# Fitting a minibinder to a clostridial phosphoesterase

The target is a phosphoesterase from Clostridia, or possibly one domain of it. The binding site comprises an exposed β-strand, the neighboring strands and loops, and a nearby helix. The binder is a miniprotein of 72 residues.

Target sequence: MRIAILSDTHGSLTAFRRALQVAGSCDFIVHAGDILYHGPRNPLPEGYNPKELASAINALNVPFIAAAGNCDAPIDQAMLSVPVQAPYALLYLENYQILINHGHDTTQEELITLSRKWNIQLLITGHTHVKRLEKNKDLTLLNPGSCALPKDGISSIAIFEDSNISLVNIENGQTIKSLSV

Starting binder: SERRRRVEELLEGGIEAAEEAAEVLRELGDDPSKAAVIIPLPPDEDGNPAYARLVQRPDGIEVTITVRPRRR

A model of the two together, with the target as the first chain:
């Protein structure tokens, strides 16, 4: 199974399309939140078009699941034919459970505690626009970074496939970091 | 449909992931709408991807099955 993991697209259709082109053929798409709107603290990203981004997401021929971020509005669910879950989205694979939470209202320490309680193997967060891929004992911590507004200089996604997670630069398709999981 | 019946048989077979998911959803009892669990399902006979979405409701766990037909 191949899963593309995005976050913090902030209404950028351009960044979303670059991300999907780099991801290629996937079985699932996961979004860690801040999907359609730039938010009051961010500039408008390249290709900002919330209406067309929502349309592009609805037109996907693969499953798309999301956890809501701080810029996501409850009314957005009327525009999106895919689930946007608040505050916790869980993806249960065979013997591999994934917790997705944007991380804007819950601390990393609280999410790690919850992940251990719920027997989670992969914790996906967003919000910071800064890539993270590391292990904390038997739990893998992932932030795919922002597709649109990276605060660490590189627009990125993550790819989960074959017990491996890779952070990928969406401008050139190069692997930034990978980790066996 | 045959697809739904096949999926119901997999869930009835006591799939460990489904049982674990139900326990997590019930644990959130004071606000059962706070979480959803997604379980990928086997593709149908035409290779169309599918998943189940589980949500706690007042009268039990709601299960919705979605099939995403591949485009031509």
């Amino acid at each position: 199974m191949r899963i593309a993991i995005l976050s913090d697209t902030h209404g950028s259709l351009t960044a979303f399309r670059r991300a999907l082109q780099v991801a290629g053929s996937c079985d699932f798409i996961v979004h860690a939140g801040d999907i359609l709107y730039h938010g009051p603290r961010n500039p408008l990203p390249e290709g900002y078009n919330p209406k067309e981004l929502a349309s592009a997401i609805n037109a996907l021929n693969v499953p798309f699941i999301a956890a809501a971020g701080n810029c996501d509005a409850p009314i957005d669910q009327a525009m999106l034919s895919v689930p946007v879950q608040a505050p916790y989205a869980l993806l249960y694979l065979e013997n591999y459970q994934i917790l997705i939470n944007h991380g804007h209202d819950t601390t990393q320490e609280e999410l790690i505690t919850l992940s251990r309680k719920w027997n989670i193997q992969l914790l996906i967060t967003g919000h910071t626009h800064v890539k993270r891929l590391e292990k904390n004992k038997d739990l893998t911590l992932l932030n795919p970074g922002s597709c649109a507004l990276p605060k660490d200089g590189i627009s990125s996604i993550a790819i989960f496939e074959d017990s491996n997670i890779s952070l990928v630069n969406i401008e050139n398709g190069q692997t930034i970091k990978s980790l066996s999981v | 449909s045959e697809r739904r019946r096949r999926v119901e048989e997999l869930l009835e077979g006591g799939i460990e992931a489904a049982e674990e998911a139900a326990e997590v959803l019930r644990e959130l009892g004071d606000d059962p709408s706070k979480a959803a669990v997604i379980i990928p399902l086997p593709p149908d006979e035409d290779g169309n991807p599918a998943y189940a979405r589980l949500v706690q409701r007042p009268d039990g766990i709601e299960v919705t099955i979605t099939v995403r037909p591949r485009r031509r």

All structures and binding outcomes here are computed predictions, with no affinity measurements behind them.

In the starting model, the binder's first strand pairs with the target's through backbone hydrogen bonds, linking binder K34, A36 and I38 to target Y88, L90 and Y92. The binder's helix lies against target Y92, K117 and W118, and its second strand against target F28 and P63. Each round mutates the best design so far and is compared with it.

## The first strand and its neighbors

Round 1 introduces E20Q/V37E, a variant predicted to bind the target less well. Binder E20, in the helix, only grazes the target, while V37, in the first strand, rests on target L90 and Y92. The variant has no reliable docked position. A carboxylate against those largely nonpolar side chains is a plausible cause, though the mutations are not tested separately.

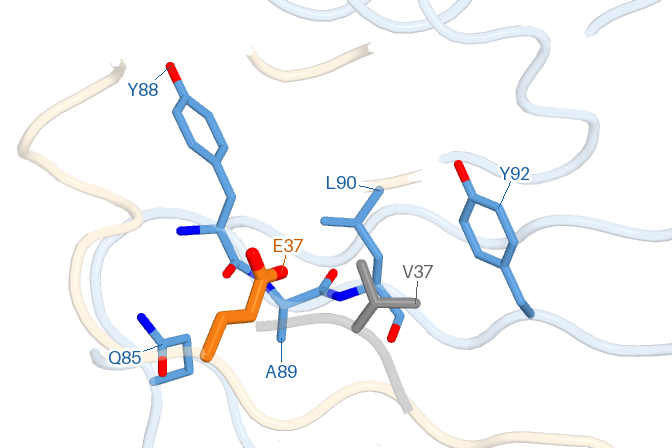
V37E near target L90 and Y92, with the variant laid onto the earlier pose, the old side chain gray, the new one orange and target residues blue. Throughout, dashed lines are the polar contacts of just the one model drawn; some don't hold up in repeat predictions, and the text doesn't count them.

With E20R/Y51N in round 2, the modelled association seems to hold. Binder position 20 still only brushes target Y92 and Q97. On the second strand, the small N51 gives up most of tyrosine's contact with target F28 and P63, while binder K34 gains a backbone hydrogen bond to target Q85. With no net gain, the starting design stays.

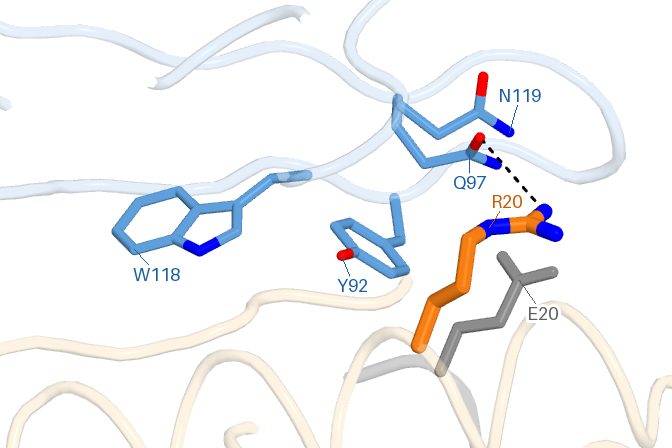
E20R beside target Y92, Q97, W118 and N119.

Bearing E27Y/I38L, the binder of round 3 is predicted to bind less strongly. Binder E27 forms a salt bridge with target K117 and a hydrogen bond to W118, and I38 sits against target I65 and L91. Tyrosine removes the charge and leucine moves the side-chain branch. Either could matter, but the resulting complex is too uncertain to tell.

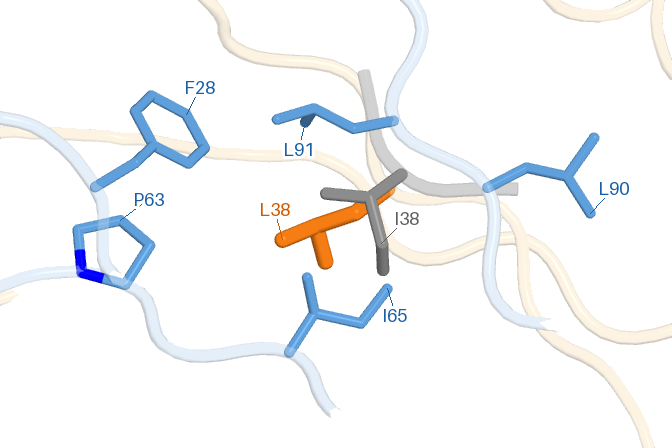
I38L among target F28, I65, L90 and L91.

Swap in K34R/A36V/I39L for round 4 and the computed result is a weaker binder. Binder K34 and A36 lie against target P87 and Q85, respectively, and both take part in the strand pairing, whereas I39 hardly reaches target Y92. The variant finds no convincing placement, so the responsible mutation is unclear.

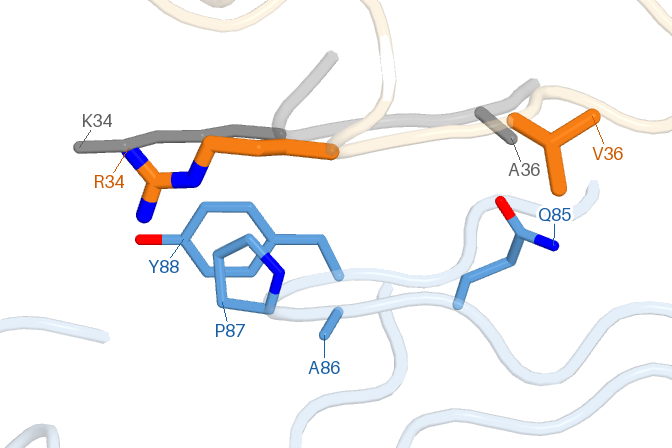
A36V and K34R beside target Q85, P87 and Y88.

Given A36Q alone in round 5, the model expects diminished binding and cannot dock the binder with confidence. Alanine's methyl group lies against target Q85, beside the backbone bonds to Y88 and L90. A polar amide may be costly here, since it would shed water without necessarily finding a hydrogen-bond partner.

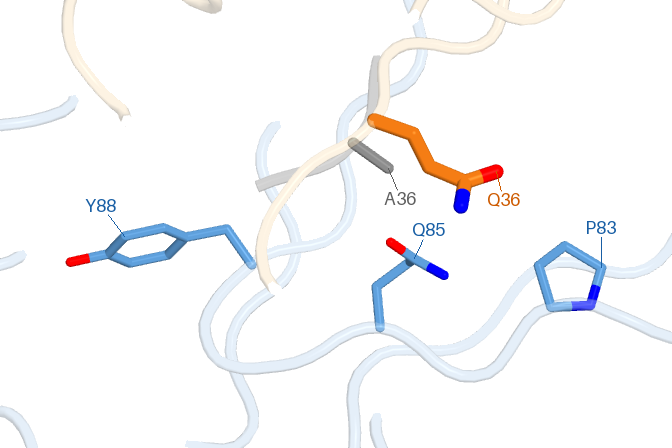
A36Q near target P83, Q85 and Y88.

The E20I/K34F/R71F variant of round 6 is predicted to bind worse, and its placement is uncertain. Binder E20 and the tail residue R71 have little or no contact to lose. Suspicion therefore falls on K34, which meets target P87 and Y88 at the start of the pairing, although the round does not isolate it.

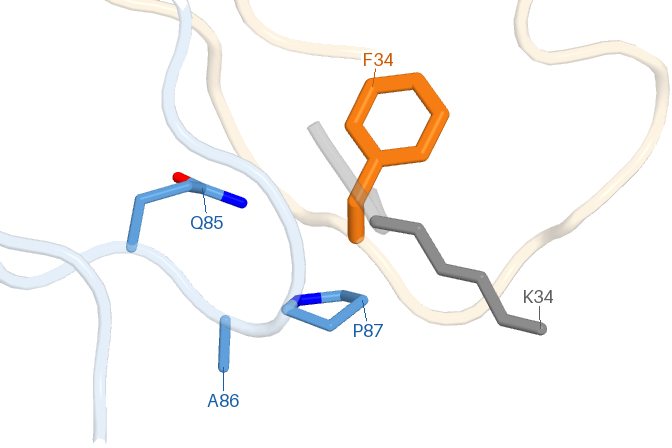
K34F near target Q85, A86 and P87, with the variant laid onto the earlier pose.

## The tail, the helix and the paired strand

With E20R/L28A/R68V in round 7, the predicted association improves greatly, and this becomes the best design so far. In the binder's tail, R68 offers a hydrogen bond to the backbone of target L60, whereas V68 nestles against target N61, V62 and P63. Binder A28 still touches target W118, and R20 remains peripheral. Elsewhere, binder V24 reaches target L90, and binder R72 hydrogen-bonds to the backbone of target N58. Trading an exposed polar bond for close packing is an attractive explanation, but the three mutations share the credit.

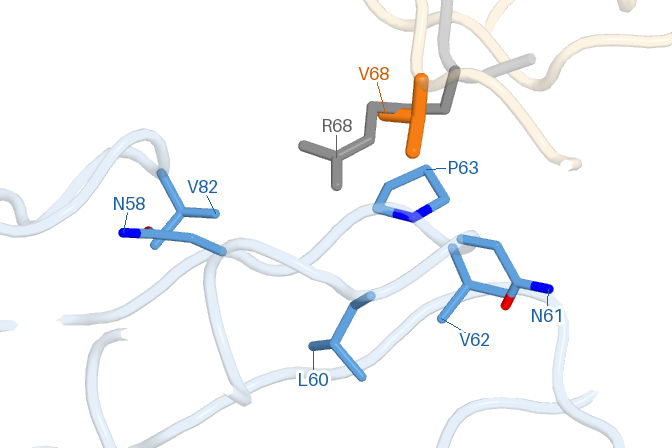
R68V against target L60, N61, V62 and P63.

Bearing only K34I, the binder of round 8 is expected to bind far less strongly. Lysine lies along target P87 and pairs with the backbone of Y88, while isoleucine makes only glancing contact. The backbone bond from binder A36 to target Y88 also goes, as does the contact of binder A28 with target W118. Lysine's slender, flexible chain may suit the entry to the strand, so that replacing it loosens the pairing next door.

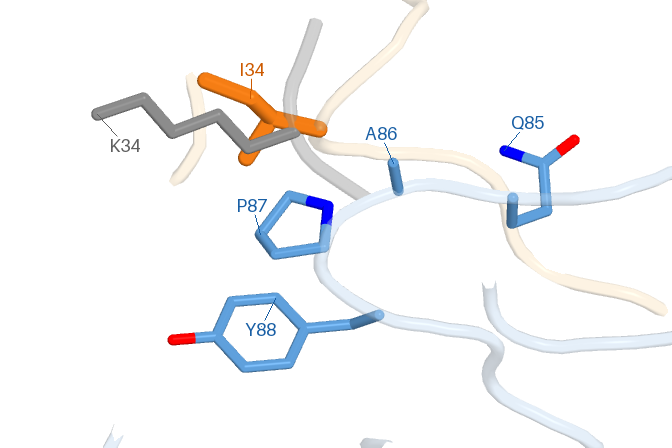
K34I beside target Q85, A86, P87 and Y88.

Swap in E27D/A36M for round 9 and the model gives a stronger binder, so both mutations are carried forward. The shorter binder D27 preserves the salt bridge to target K117 and the hydrogen bond to W118. Binder M36 keeps the strand pairing and extends beyond target Q85 to P83 and A89. Unbranched and nonpolar, methionine may fill space that suits neither valine nor glutamine, though its contribution is not separated from that of D27.

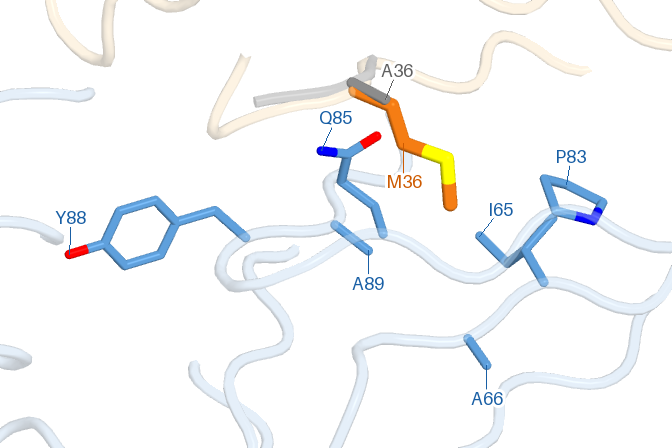
A36M among target P83, Q85, Y88 and A89.

Given I38F in round 10, the model expects improved binding, and this variant becomes the best design so far. Isoleucine contacts target F28, I65 and L91. The phenyl ring keeps I65 but turns toward P83, Q85 and A89, with the backbone pairing intact, and it probably covers this patch more fully. The binder's helix also resettles: its A17 replaces A21 against target Y92, its R6 forms a salt bridge with target E94, and its D27 loses the bridge to target K117. Binder E9 comes near target E94, a pairing of like charges.

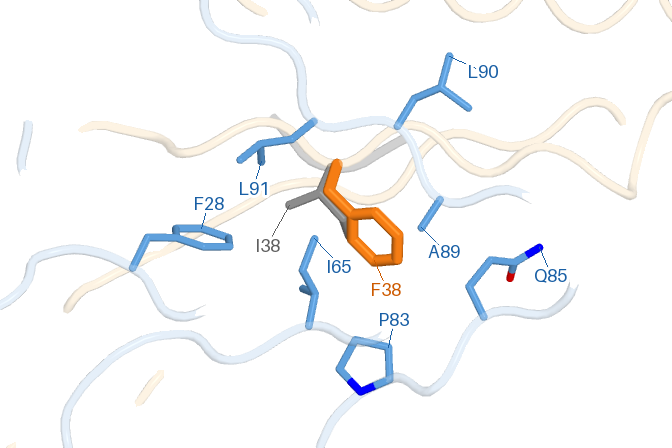
I38F among target F28, I65, P83, Q85, A89 and L91.

## Both strands and the surrounding loops

The A21V/V37A/Y51R variant of round 11 is predicted to bind far worse. Binder V21 adds contact with target L90, but A37 largely withdraws from it. Binder R51 touches the same target residues as tyrosine, F28, P63 and P83, while bringing a charge to that nonpolar surface. The added charge and the reduced packing at position 37 are both plausible costs.

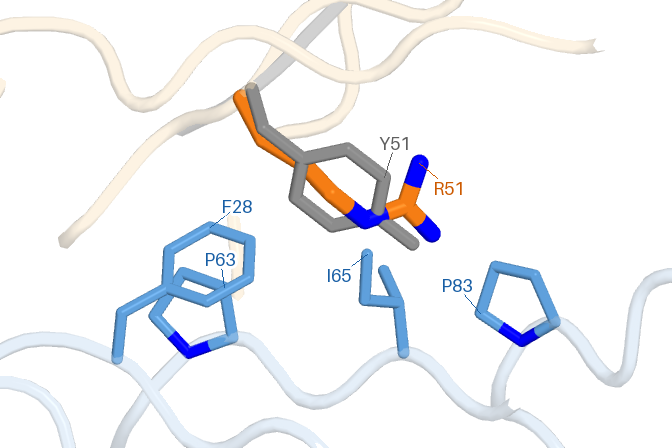
Y51R beside target F28, P63 and P83.

With K34V/V37W/R53W in round 12, the modelled association deteriorates. Binder W37 spreads from target L90 onto L91, Y92 and Q97, and W53 shifts from target P83 to Q85. However, binder V34 loses lysine's backbone bonds to target Q85 and Y88, and binder F38 loses contact with target Q85 and A89. The broader contact of tryptophan apparently fails to offset these losses.

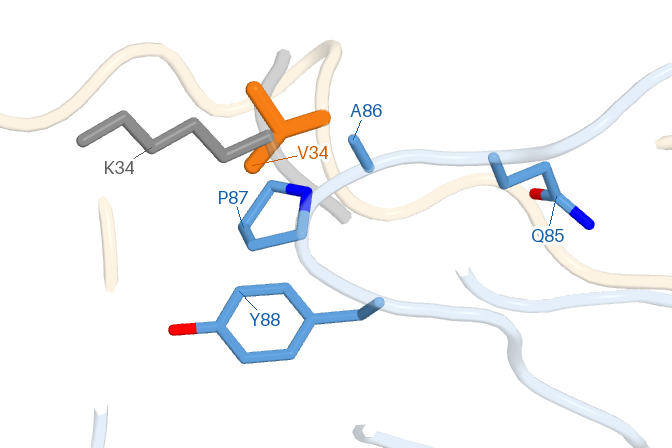
K34V near target Q85, P87 and Y88.

Bearing S33N/Y51V/V68S, the binder of round 13 is predicted to bind much less strongly. Binder position 33, in the loop before the first strand, remains marginal. Binder V51 no longer reaches target P83, and S68 keeps target V62 but loses N61 and P63. Shrinking both side chains probably leaves this side of the site poorly covered.

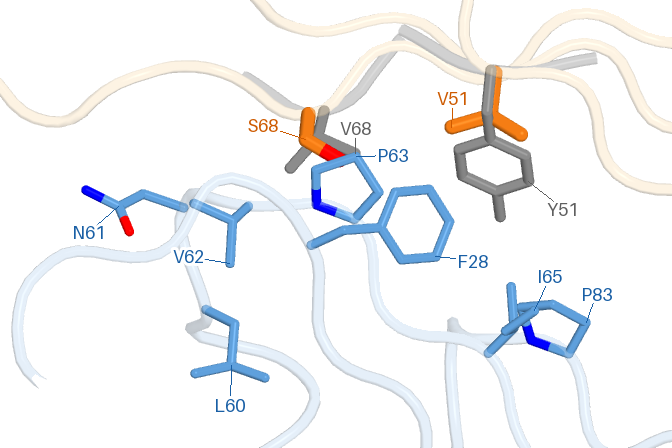
Y51V and V68S near target F28, N61, V62, P63 and P83.

Swap in A21R/F38L/V68H for round 14 and the computed result is a much weaker binder. Binder R21 gains a hydrogen bond to target Q97, and H68 keeps valine's contacts while adding one to the backbone of target V62. Binder L38, however, retreats to target I65 and L91, and binder K34 loses its backbone bonds. The new polar contacts apparently cannot replace the ring and the lost pairing.

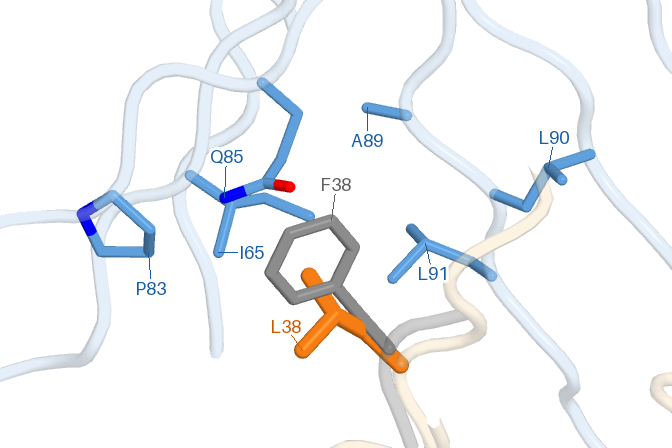
F38L among target I65, P83, Q85, A89 and L91.

Given R70Y in round 15, the model expects essentially unaltered binding, and the mutation is not kept. Both side chains in the binder's tail merely skim target N61, so their chemistry probably matters little.

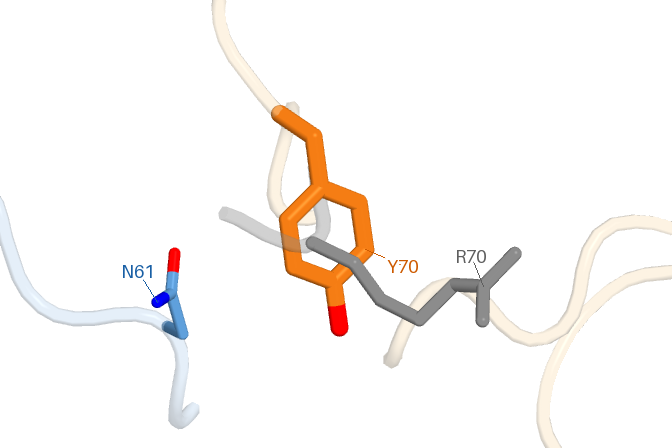
R70Y near target N61.

The Y51L variant of round 16 is predicted to bind far worse. Tyrosine spans target F28, P63 and P83, whereas leucine settles against I65 alone. The binder's helix also slips back toward its contacts before round 10. Hydrophobicity alone thus seems insufficient here. Since asparagine is tolerated alongside E20R in round 2, the value of this ring may depend on the later mutations, perhaps F38, which also touches target P83.

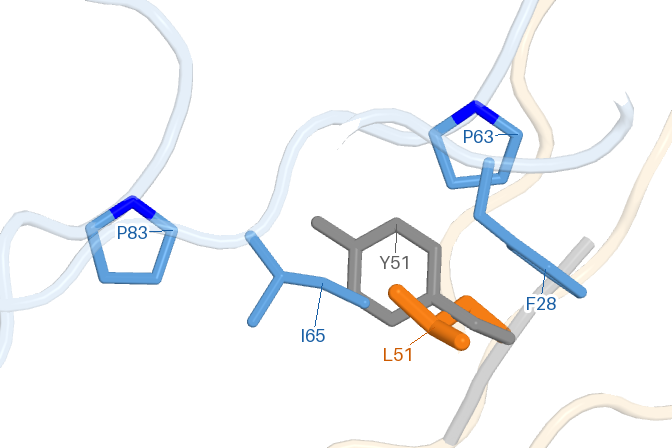
Y51L among target F28, P63, I65 and P83.

With L10F/F38Y in round 17, the predicted association deteriorates sharply. In the binder's helix, L10 only grazes target Y92 and E94, and F10 makes no lasting contact. Binder Y38 keeps the backbone pairing and target I65 but loses P83, Q85 and A89. The added hydroxyl may not fit where the phenyl ring sits, although L10F could contribute.

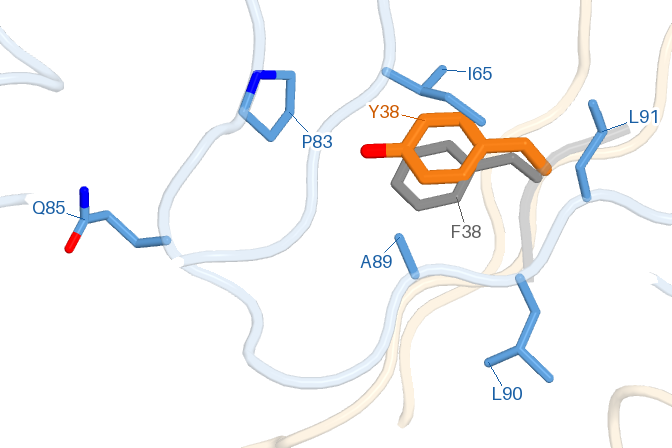
F38Y among target I65, P83, Q85 and A89.

Bearing A17S/F38Y/Y51V, the binder of round 18 is expected to bind less strongly. Binder S17 loosens its contact with target Y92, Y38 again packs only against target I65, and V51 retains just target P63. All three positions lose packing, but the contacts do not explain why the penalty is milder than in round 17.

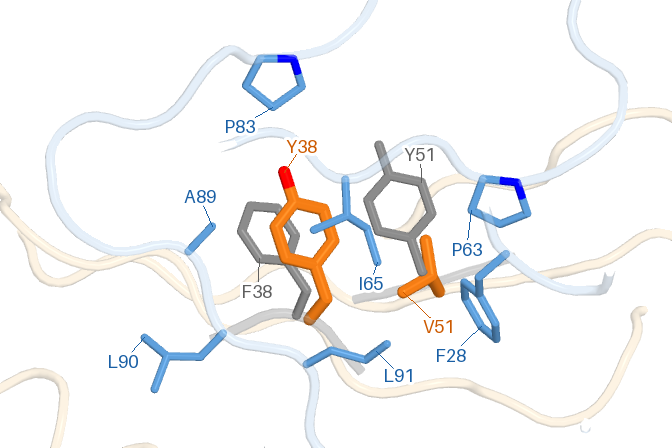
F38Y and Y51V near target F28, P63, I65, P83 and A89.

## The assembled interface

The best design overall comes from round 10 and carries E20R/E27D/L28A/A36M/I38F/R68V. It is predicted to bind far better than the starting design, with a confidently modelled interface.

Final binder: SERRRRVEELLEGGIEAAERAAEVLRDAGDDPSKAMVFIPLPPDEDGNPAYARLVQRPDGIEVTITVVPRRR

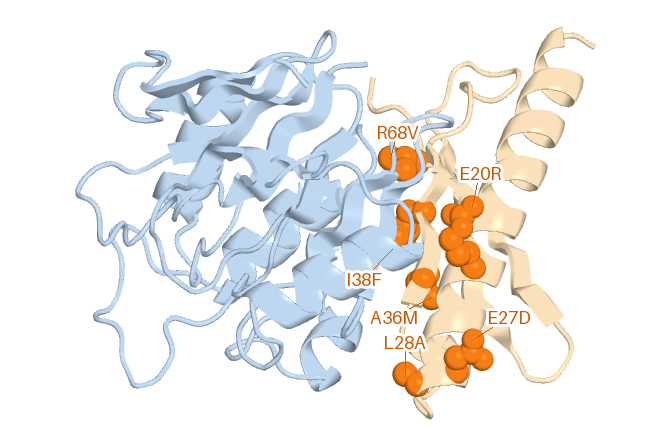
The final complex, with the target pale blue, the binder pale orange and the side chains that differ from the start as orange spheres.

The predictions favor a binder strand paired with target Y88, L90 and Y92, with nonpolar side chains shaped to the surface alongside. Single mutations give the clearest support to three binder residues: lysine at 34 along target P87, phenylalanine at 38 against target I65, P83, Q85 and A89, and, in the final design, tyrosine at 51 across target F28, P63 and P83. Combined mutations also favor methionine at 36, valine at 37 against target L90, and valine at 68 against the target loop from N61 to P63. The binder's helix covers target Y92 and W118, largely with small nonpolar side chains.

The models argue against isoleucine at binder position 34, glutamine at 36 and leucine at 51. Less directly, they disfavor other replacements of K34, a charge at 37, and leucine or tyrosine at 38. Extra contacts at the margins do not appear to compensate for disturbing the paired strand or the two aromatic rings.